# Questions for a Binder at the Edge of an L,D-Transpeptidase

The target is a bacterial L,D-transpeptidase, possibly just one domain of it. Enzymes of this family cross-link the cell wall. The binder is a minibinder of 65 residues. Structures and binding verdicts alike are computed; nothing here has been measured.

Target sequence: MNDLYIDVDIRLQQLYLWQPHADGDLLIRQYPVSTALNGAGEASGSYRTPRGRHRIAERIGAGAPLFAAFQARVPTGEIWTPALDAACPGRDWILTRILWLDGLEPGRNQGGTVDSHDRYIYIHGTHEEHRIGSPASHGCIRMKNADVADLFDRVKTGTEVRISA

Starting design: RRREELEEFIARAIARAVISVDDEGNLYIRARRPRGLDPEESALFVRAVARIYRAAQEARRRRRR

Computed backbone of the complex, before any changes:
Amino acid sequence: MNDLYIDVDIRLQQLYLWQPHADGDLLIRQYPVSTALNGAGEASGSYRTPRGRHRIAERIGAGAPLFAAFQARVPTGEIWTPALDAACPGRDWILTRILWLDGLEPGRNQGGTVDSHDRYIYIHGTHEEHRIGSPASHGCIRMKNADVADLFDRVKTGTEVRISA
Amino acid sequence: RRREELEEFIARAIARAVISVDDEGNLYIRARRPRGLDPEESALFVRAVARIYRAAQEARRRRRR
């Protein structure tokens, strides 16, 4: 019941939410995502989405309105709108919720120069919802704002996230 | 050889999958996820189940739209 887990498929640009059951796992939700434009990769500075087992280390933004903006994991007080976006050309918006990932595989996505947590790899909402379904990020897993809010309410700190290419 | 064994296992799991819909119209697929799969093997299983899920959702959308 409390053992939900997430699969992220970089190839298909999809995120799947599963519930374990004795008779077989139940697929609860399937959400389109946008992962790194540069594809899969674990190295710091690669601008790639890291693979392997992760967990949600921290959930940030509980209760925030849709399109609430964050900077350095802190709400800015802004609510994204097309007008605000036009006033801030080129700004990379982190919106709605942040699920901050921590790697669970030492030497692959944990530690040294391959640490997903130290790379600030998130699942988060985006202002570019029209690009969801295709690679477009610099490493994070981007979602439509309503989708990441829904996912956020279903998961908890410690929920496993498995990312594959 | 290992790939063939995994594909056969996935086919059996798919054949036993149960599709259900709750009172709100949400679609669920129950499928036996084998234990002991490495991450790449798990991805193959998940993609196979998710393909069925997507097809079922599309079929439902066409009937509802």

How does the starting design sit? Its second strand runs beside a target strand, and the backbones of binder Ile29 and Ala31 hydrogen-bond with target Leu27 and Asp25. Binder Tyr28 rests on target Leu26 and Ile28, while binder Arg30 lies by target Asp23, Gly24 and Leu26.

The second helix covers a neighboring patch. There binder Val46, Val49 and Ala50 meet target Tyr16 and Trp18, and binder Tyr53 reaches target Leu27 and Gln30. Two binder arginines form salt bridges: Arg33 with target Asp7, and Arg47 with target Asp9. Each also sits near a target arginine, Arg162 and Arg11 respectively.

This is the first baseline. Each mutant below is compared with the baseline of its moment and replaces it only if predicted to bind better.

## Ala31Val

What happens when a strand residue with a tiny side chain gets a larger one? Ala31 offers the target only its backbone hydrogen bond with Asp25.

Predicted binding is stronger, and Val31 joins the baseline. The backbone bond stays, and the new side chain now touches target Trp18. Valine's extra nonpolar surface beside that aromatic ring is a likely reason.

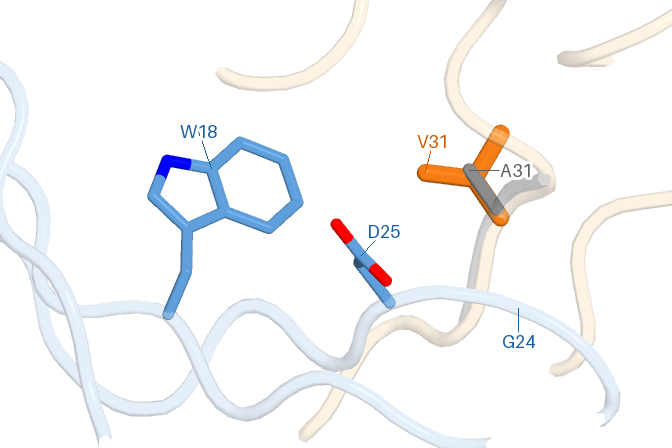
Ala31Val, with the old side chain in gray, the new one in orange, and target residues Trp18, Gly24 and Asp25 in blue. Here and below, any dashes link polar atoms that lie close in one sampled model; a bond that most other predictions lack is treated as absent in the text.

## Tyr28Thr/Arg30Ile

Can the same strand trade an aromatic and a charged residue for two smaller, uncharged ones? Tyr28 lies against target Leu26 and Ile28, and Arg30 against target Asp23 and Gly24.

This mutant is expected to be a weaker binder, so the baseline stands. The model does not place either new side chain with confidence. Threonine lacks tyrosine's broad ring and isoleucine lacks arginine's charge, so either loss may matter; the pair cannot say which.

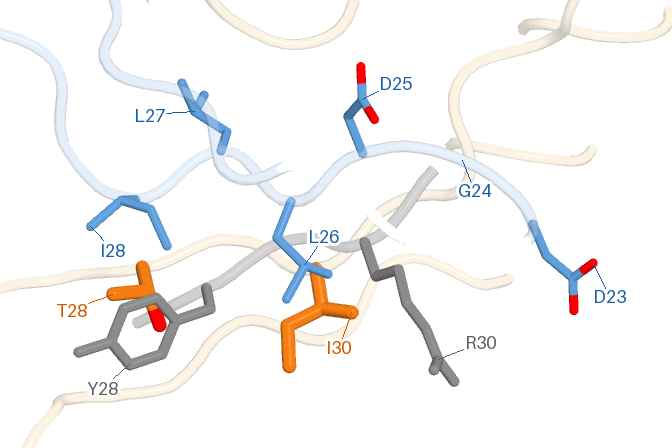
Tyr28Thr and Arg30Ile, shown with target residues Asp23 to Ile28.

## Tyr53Phe

How much is one hydroxyl worth? Tyr53, on the second helix, contacts target Leu27 and Gln30, and its side chain hydrogen-bonds to the backbone of target Ile28. Phenylalanine keeps the ring and drops the hydroxyl.

Predicted affinity hardly moves, and the baseline keeps Tyr53. Phe53 still touches Leu27 and Gln30 but loses the hydrogen bond, while binder Ile29 gains contact with target Leu27. The shared aromatic ring probably does most of the work here.

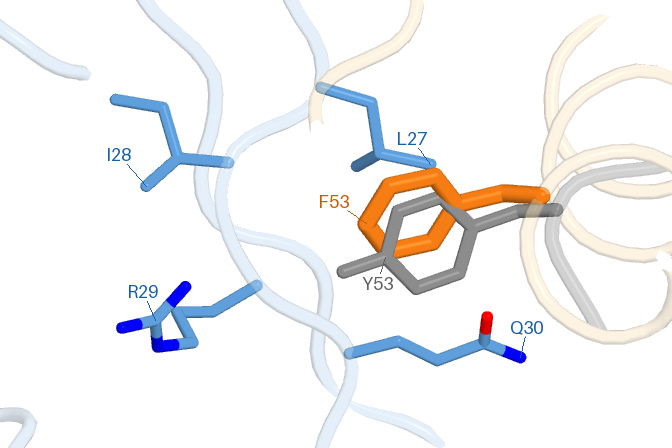
Tyr53Phe, shown with target residues Leu27, Ile28, Arg29 and Gln30.

## Pro39Glu

What does an acidic residue do near the start of the second helix? Pro39 has only slight contact with target Ser164, in a neighborhood that also holds target Glu105 and Arg108.

Here the predicted gain in binding is large, and Glu39 enters the baseline. It forms a salt bridge with Arg108 and sits against Ser164, despite the like charge of Glu105 nearby. A polar side chain probably suits this polar, charged edge better than proline does.

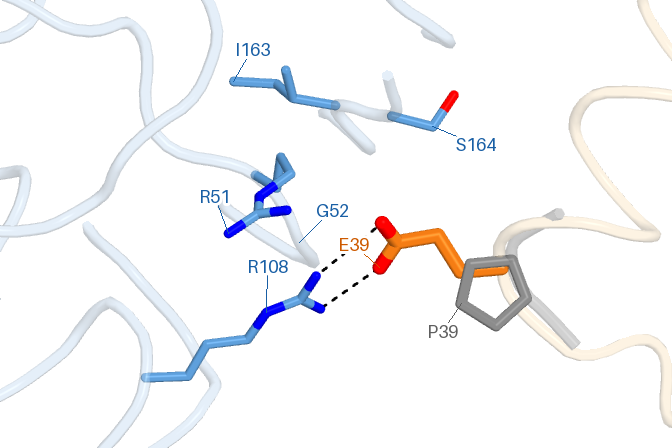
Pro39Glu, shown with target residues Arg51, Gly52, Arg108, Ile163 and Ser164.

## Val46Phe

If valine does well beside aromatic residues, would a bigger, aromatic side chain do better? Val46 faces target Tyr16 and Trp18 from the second helix.

Predicted binding is far weaker, and Val46 stays. The model gives Phe46 no trustworthy position. Size is the likely problem: the space that holds valine may not admit a phenylalanine ring.

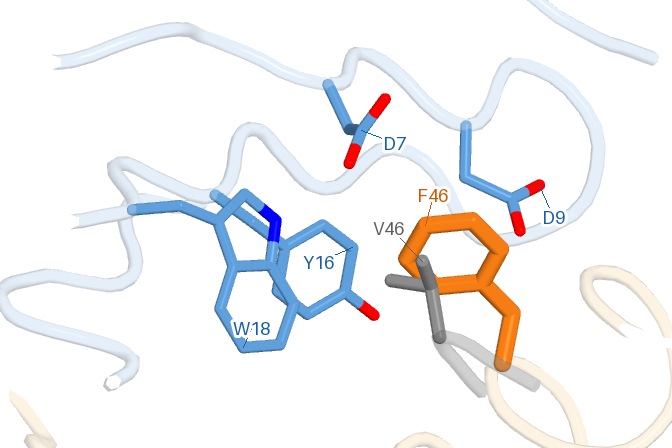
Val46Phe, shown with target residues Asp7, Asp9, Tyr16 and Trp18.

## Leu27Phe

Does a larger side chain help at the beginning of the paired strand? Binder Leu27 makes only light contact with target Leu27 and Ile28.

The mutation is expected to reduce affinity, so the baseline is unchanged. Phe27 touches the same two target residues just as lightly. Elsewhere, binder Arg30 loses its contact with target Leu26, and binder Tyr53 its hydrogen bond to the backbone of Ile28. The added bulk may disturb its neighbors without earning a contact of its own.

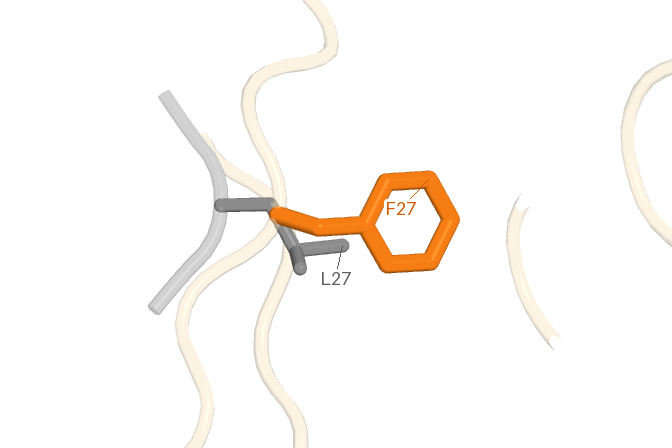
Leu27Phe, with no target residue close enough to be drawn.

## Tyr28Asn/Glu39Ser/Val46Gly

What if three contact residues shrink together? Tyr28 covers target Leu26 and Ile28, Glu39 pairs with target Arg108 and touches Ser164, and Val46 meets target Tyr16 and Trp18.

This mutant is expected to be a much weaker binder, and the baseline holds. None of the three new residues is placed reliably. Together they remove an aromatic ring, a charge and a nonpolar side chain, which plausibly hurts, but the blame cannot be divided among them.

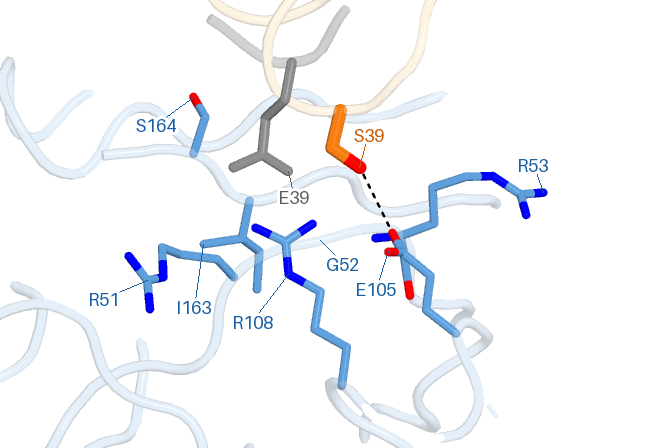
Glu39Ser, shown with target residues Arg51, Gly52, Arg53, Glu105, Arg108, Ile163 and Ser164.

## Val31Tyr/Arg33Tyr/Glu39Trp/Arg54Val

Could aromatic residues take over from small and charged ones? Val31 touches target Trp18 and keeps its backbone bond with Asp25. Arg33 hydrogen-bonds to target Tyr5 and forms a salt bridge with Asp7, Glu39 does the same with Arg108, and Arg54 has slight contact with Gln30.

Predicted binding drops steeply, and nothing is carried forward. No confident placement emerges for any new side chain. Three charges vanish at once, two of them from salt bridges, which may explain much of the loss, though no single mutation can be held responsible.

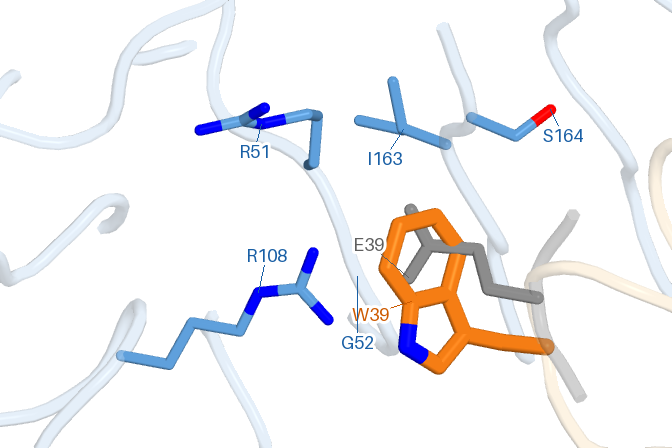
Glu39Trp, shown with target residues Arg51, Gly52, Arg108, Ile163 and Ser164.

## Leu27Val/Ile29Val

Can the strand be trimmed slightly instead of enlarged? Binder Leu27 grazes target Leu27 and Ile28, while Ile29 uses its backbone to hydrogen-bond with target Leu27.

The pair is expected to enhance affinity, and both valines join the baseline. Their own contacts are unchanged, though binder Arg54 now rests on target Gln30. Slightly smaller nonpolar side chains may suit this strand, in keeping with the poor showing of Phe27, but the two contributions remain unseparated.

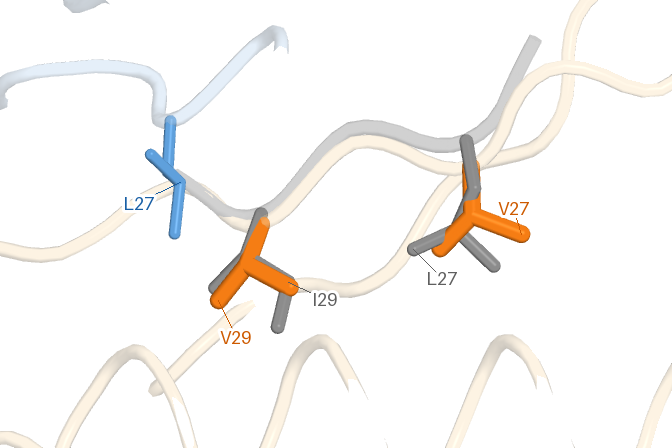
Leu27Val and Ile29Val, shown with target residue Leu27.

## Glu39Asn

Does position 39 need its negative charge? Glu39 has a salt bridge with target Arg108, contact with Ser164, and Glu105 as a like-charged neighbor.

There is no clear change in predicted binding, so Glu39 remains. Asn39 gives up the salt bridge, but its backbone hydrogen-bonds to Ser164. The charge seems dispensable, perhaps because a polar residue of another kind also fits this edge.

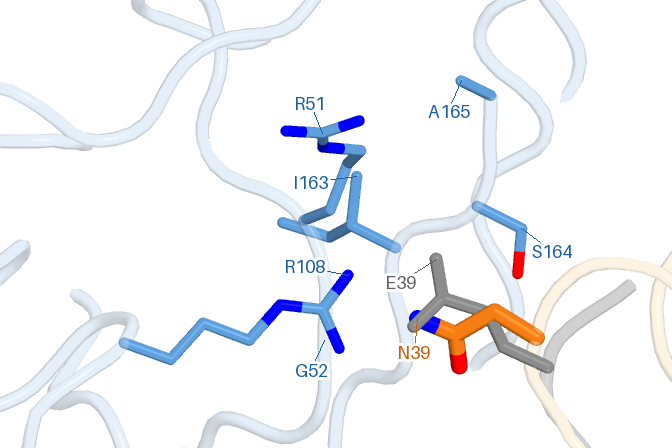
Glu39Asn, shown with target residues Arg51, Gly52, Arg108, Ile163, Ser164 and Ala165.

## Arg33Ser/Ala43Lys/Tyr53Leu/Arg54Phe

What if charge and aromaticity are reshuffled around the helix? Arg33 holds target Tyr5 and Asp7, Ala43 just reaches Ser164, Tyr53 spans Leu27 to Gln30, and Arg54 lies on Gln30.

This mutant is predicted to bind far more weakly, leaving the baseline alone. The model is unsure of all four new side chains. Losing Arg33's charge opposite Asp7 is one plausible cause, but the group does not isolate it.

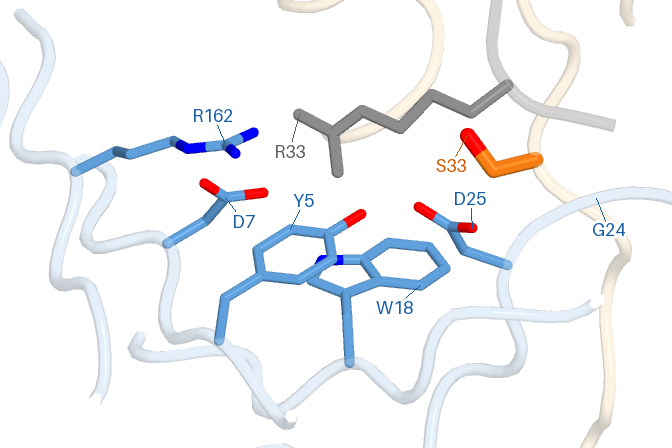
Arg33Ser, shown with target residues Tyr5, Asp7, Trp18, Gly24, Asp25 and Arg162.

## Arg32Lys

Will one positive residue do as well as another? Arg32, just after the strand, lightly touches target Ala22, Asp23 and Gly24.

Predicted affinity stays about level, and Arg32 is kept. Lys32 has slight contact with Gly24 alone. Retaining the positive charge may be enough where contact is this light.

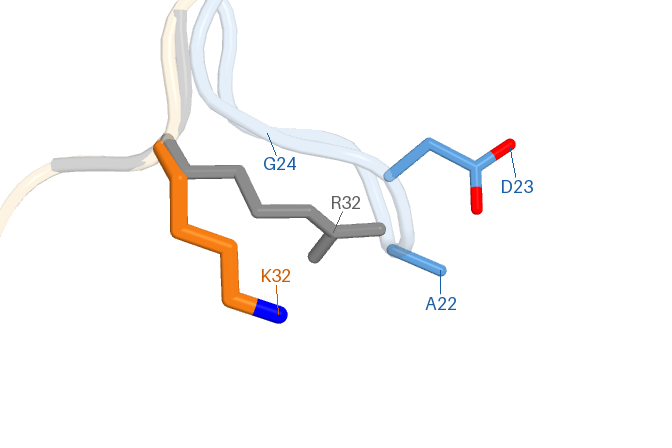
Arg32Lys, shown with target residues Ala22, Asp23 and Gly24.

## Glu40Asp

What about shortening an acidic side chain that has no lasting contact with the target? Glu40 is such a residue, on the second helix.

The computed result is essentially level, so Glu40 stays. Asp40 makes no lasting contact either. With the charge kept and no contact at stake, little change is unsurprising.

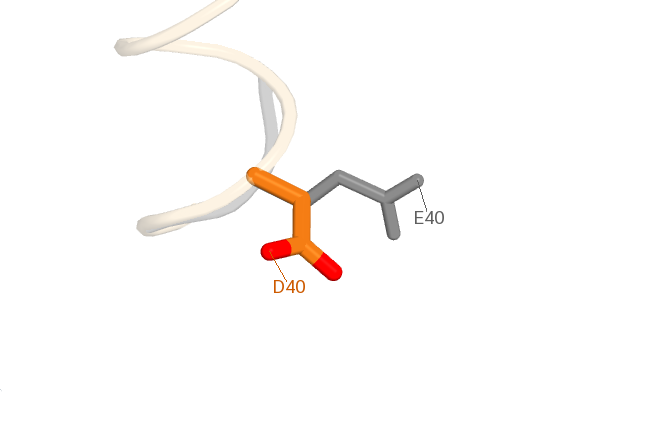
Glu40Asp, with no target residue close enough to be drawn.

## Phe9Leu/Tyr53Phe/Arg60Gln

Does Tyr53Phe look different in new company? Tyr53 now touches target Leu27, Ile28, Arg29 and Gln30; Phe9 and Arg60 have no lasting target contact.

The mutant is expected to be a stronger binder, and all three mutations enter the baseline. Phe53 keeps all four contacts. Binder Arg32 gains a side-chain hydrogen bond to the backbone of target Ala22, while binder Arg30 loses a salt bridge with Asp23. These mixed changes do not clearly explain the gain, and no one mutation can claim it.

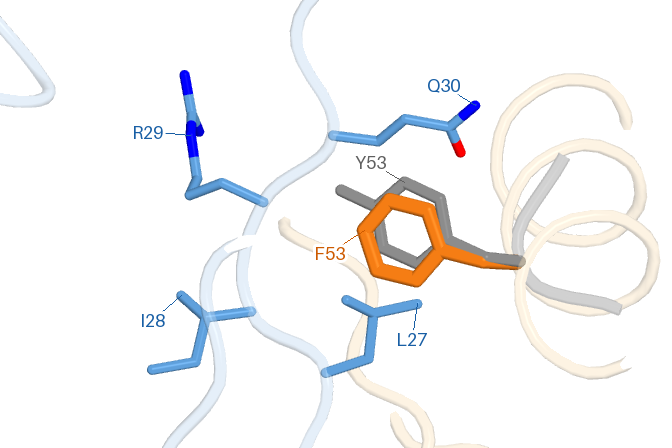
Tyr53Phe, shown with target residues Leu27, Ile28, Arg29 and Gln30.

## Arg33Tyr/Ala43Leu/Ala50Leu/Phe53Val

Can more bulk on the helix make up for a lost arginine and a lost ring? Arg33 bonds with target Tyr5 and forms salt bridges with Asp7 and Asp25. Ala43 brushes Asp9 and Ser164, Ala50 sits on Tyr16, and Phe53 covers Leu27 to Gln30.

Predicted binding is much weaker, and the baseline survives intact. Not one of the new side chains has a dependable position. Lost charge, lost aromaticity and added bulk are all candidates, and this mutant cannot rank them.

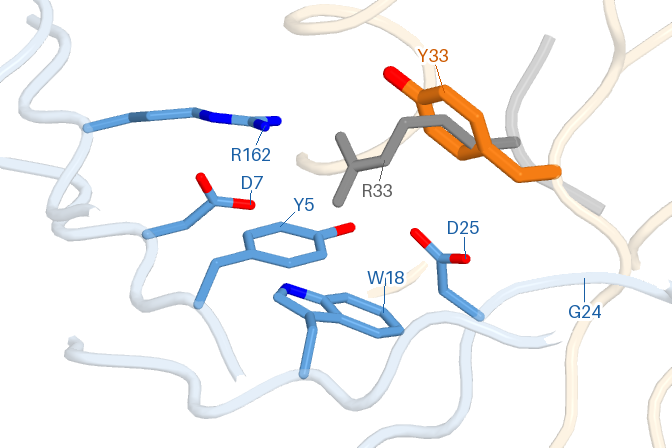
Arg33Tyr, shown with target residues Tyr5, Asp7, Trp18, Gly24, Asp25 and Arg162.

## Arg2Thr/Ile19Val/Ser20Gly/Ala59Glu

Can mutations away from the interface matter? Arg2, Ile19, Ser20 and Ala59 all lack lasting contact with the target.

Predicted binding is stronger, and all four mutations are carried forward. The new residues make no lasting contact either, so the interface does not explain the gain, nor can it be assigned to any one of them.

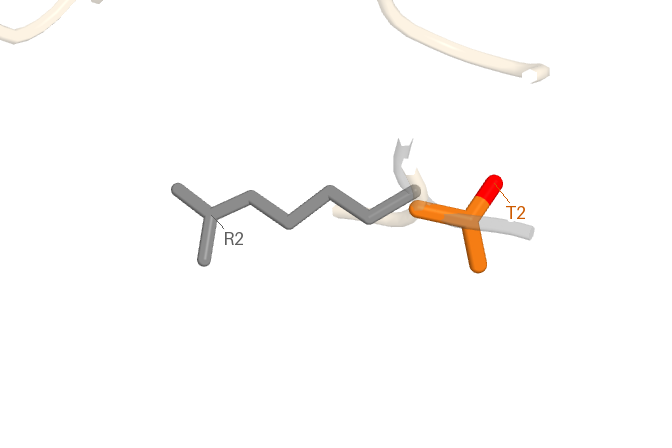
Arg2Thr, with no target residue close enough to be drawn.

## The final design

The last baseline is the best design overall, with predicted binding far stronger than that of the start.

Final design: RTREELEELIARAIARAVVGVDDEGNVYVRVRRPRGLDEEESALFVRAVARIFRAAQEEQRRRRR

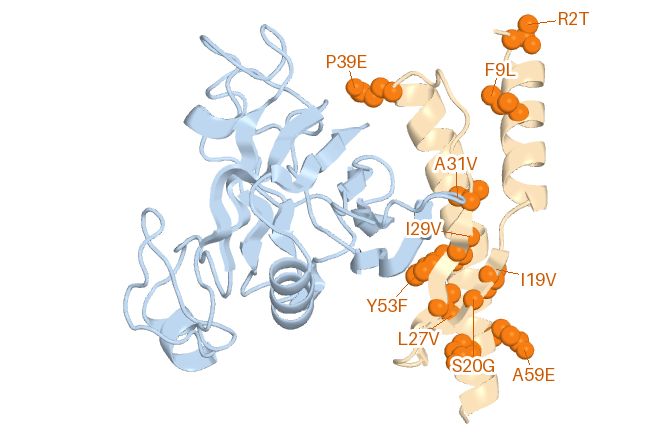
The whole final complex, with the target in pale blue, the binder in pale orange, and side chains that differ from the start as orange spheres.

## What this target wants from a binder

The predictions favor a strand beside target residues Asp25 to Gln30, with modest nonpolar side chains. Valine at 31 adds contact with Trp18, and valines at 27 and 29 help as a pair, whereas phenylalanine at 27 does not. Tyr28 and Arg30 look worth keeping, since replacing them together weakens predicted binding.

On the helix, position 46 calls for valine; phenylalanine alone is strongly disfavored. Position 53 accepts tyrosine or phenylalanine, so an aromatic ring is the safer choice: leucine and valine appear only in groups that fare badly. Position 39 prefers glutamate or asparagine to proline, which points to polarity more than to charge.

Opposite the target's aspartates, the predictions favor arginine. Arg47 faces Asp9 and is never varied. Arg33 faces Asp7, and its replacements by serine and tyrosine fail only alongside other mutations, so its importance is likely but unproven. At position 32, lysine serves about as well as arginine.

What should be avoided? Chiefly bulk at 46, and sweeping changes that strip several contacts at once. Residues away from the interface deserve attention too, though the contacts do not show why.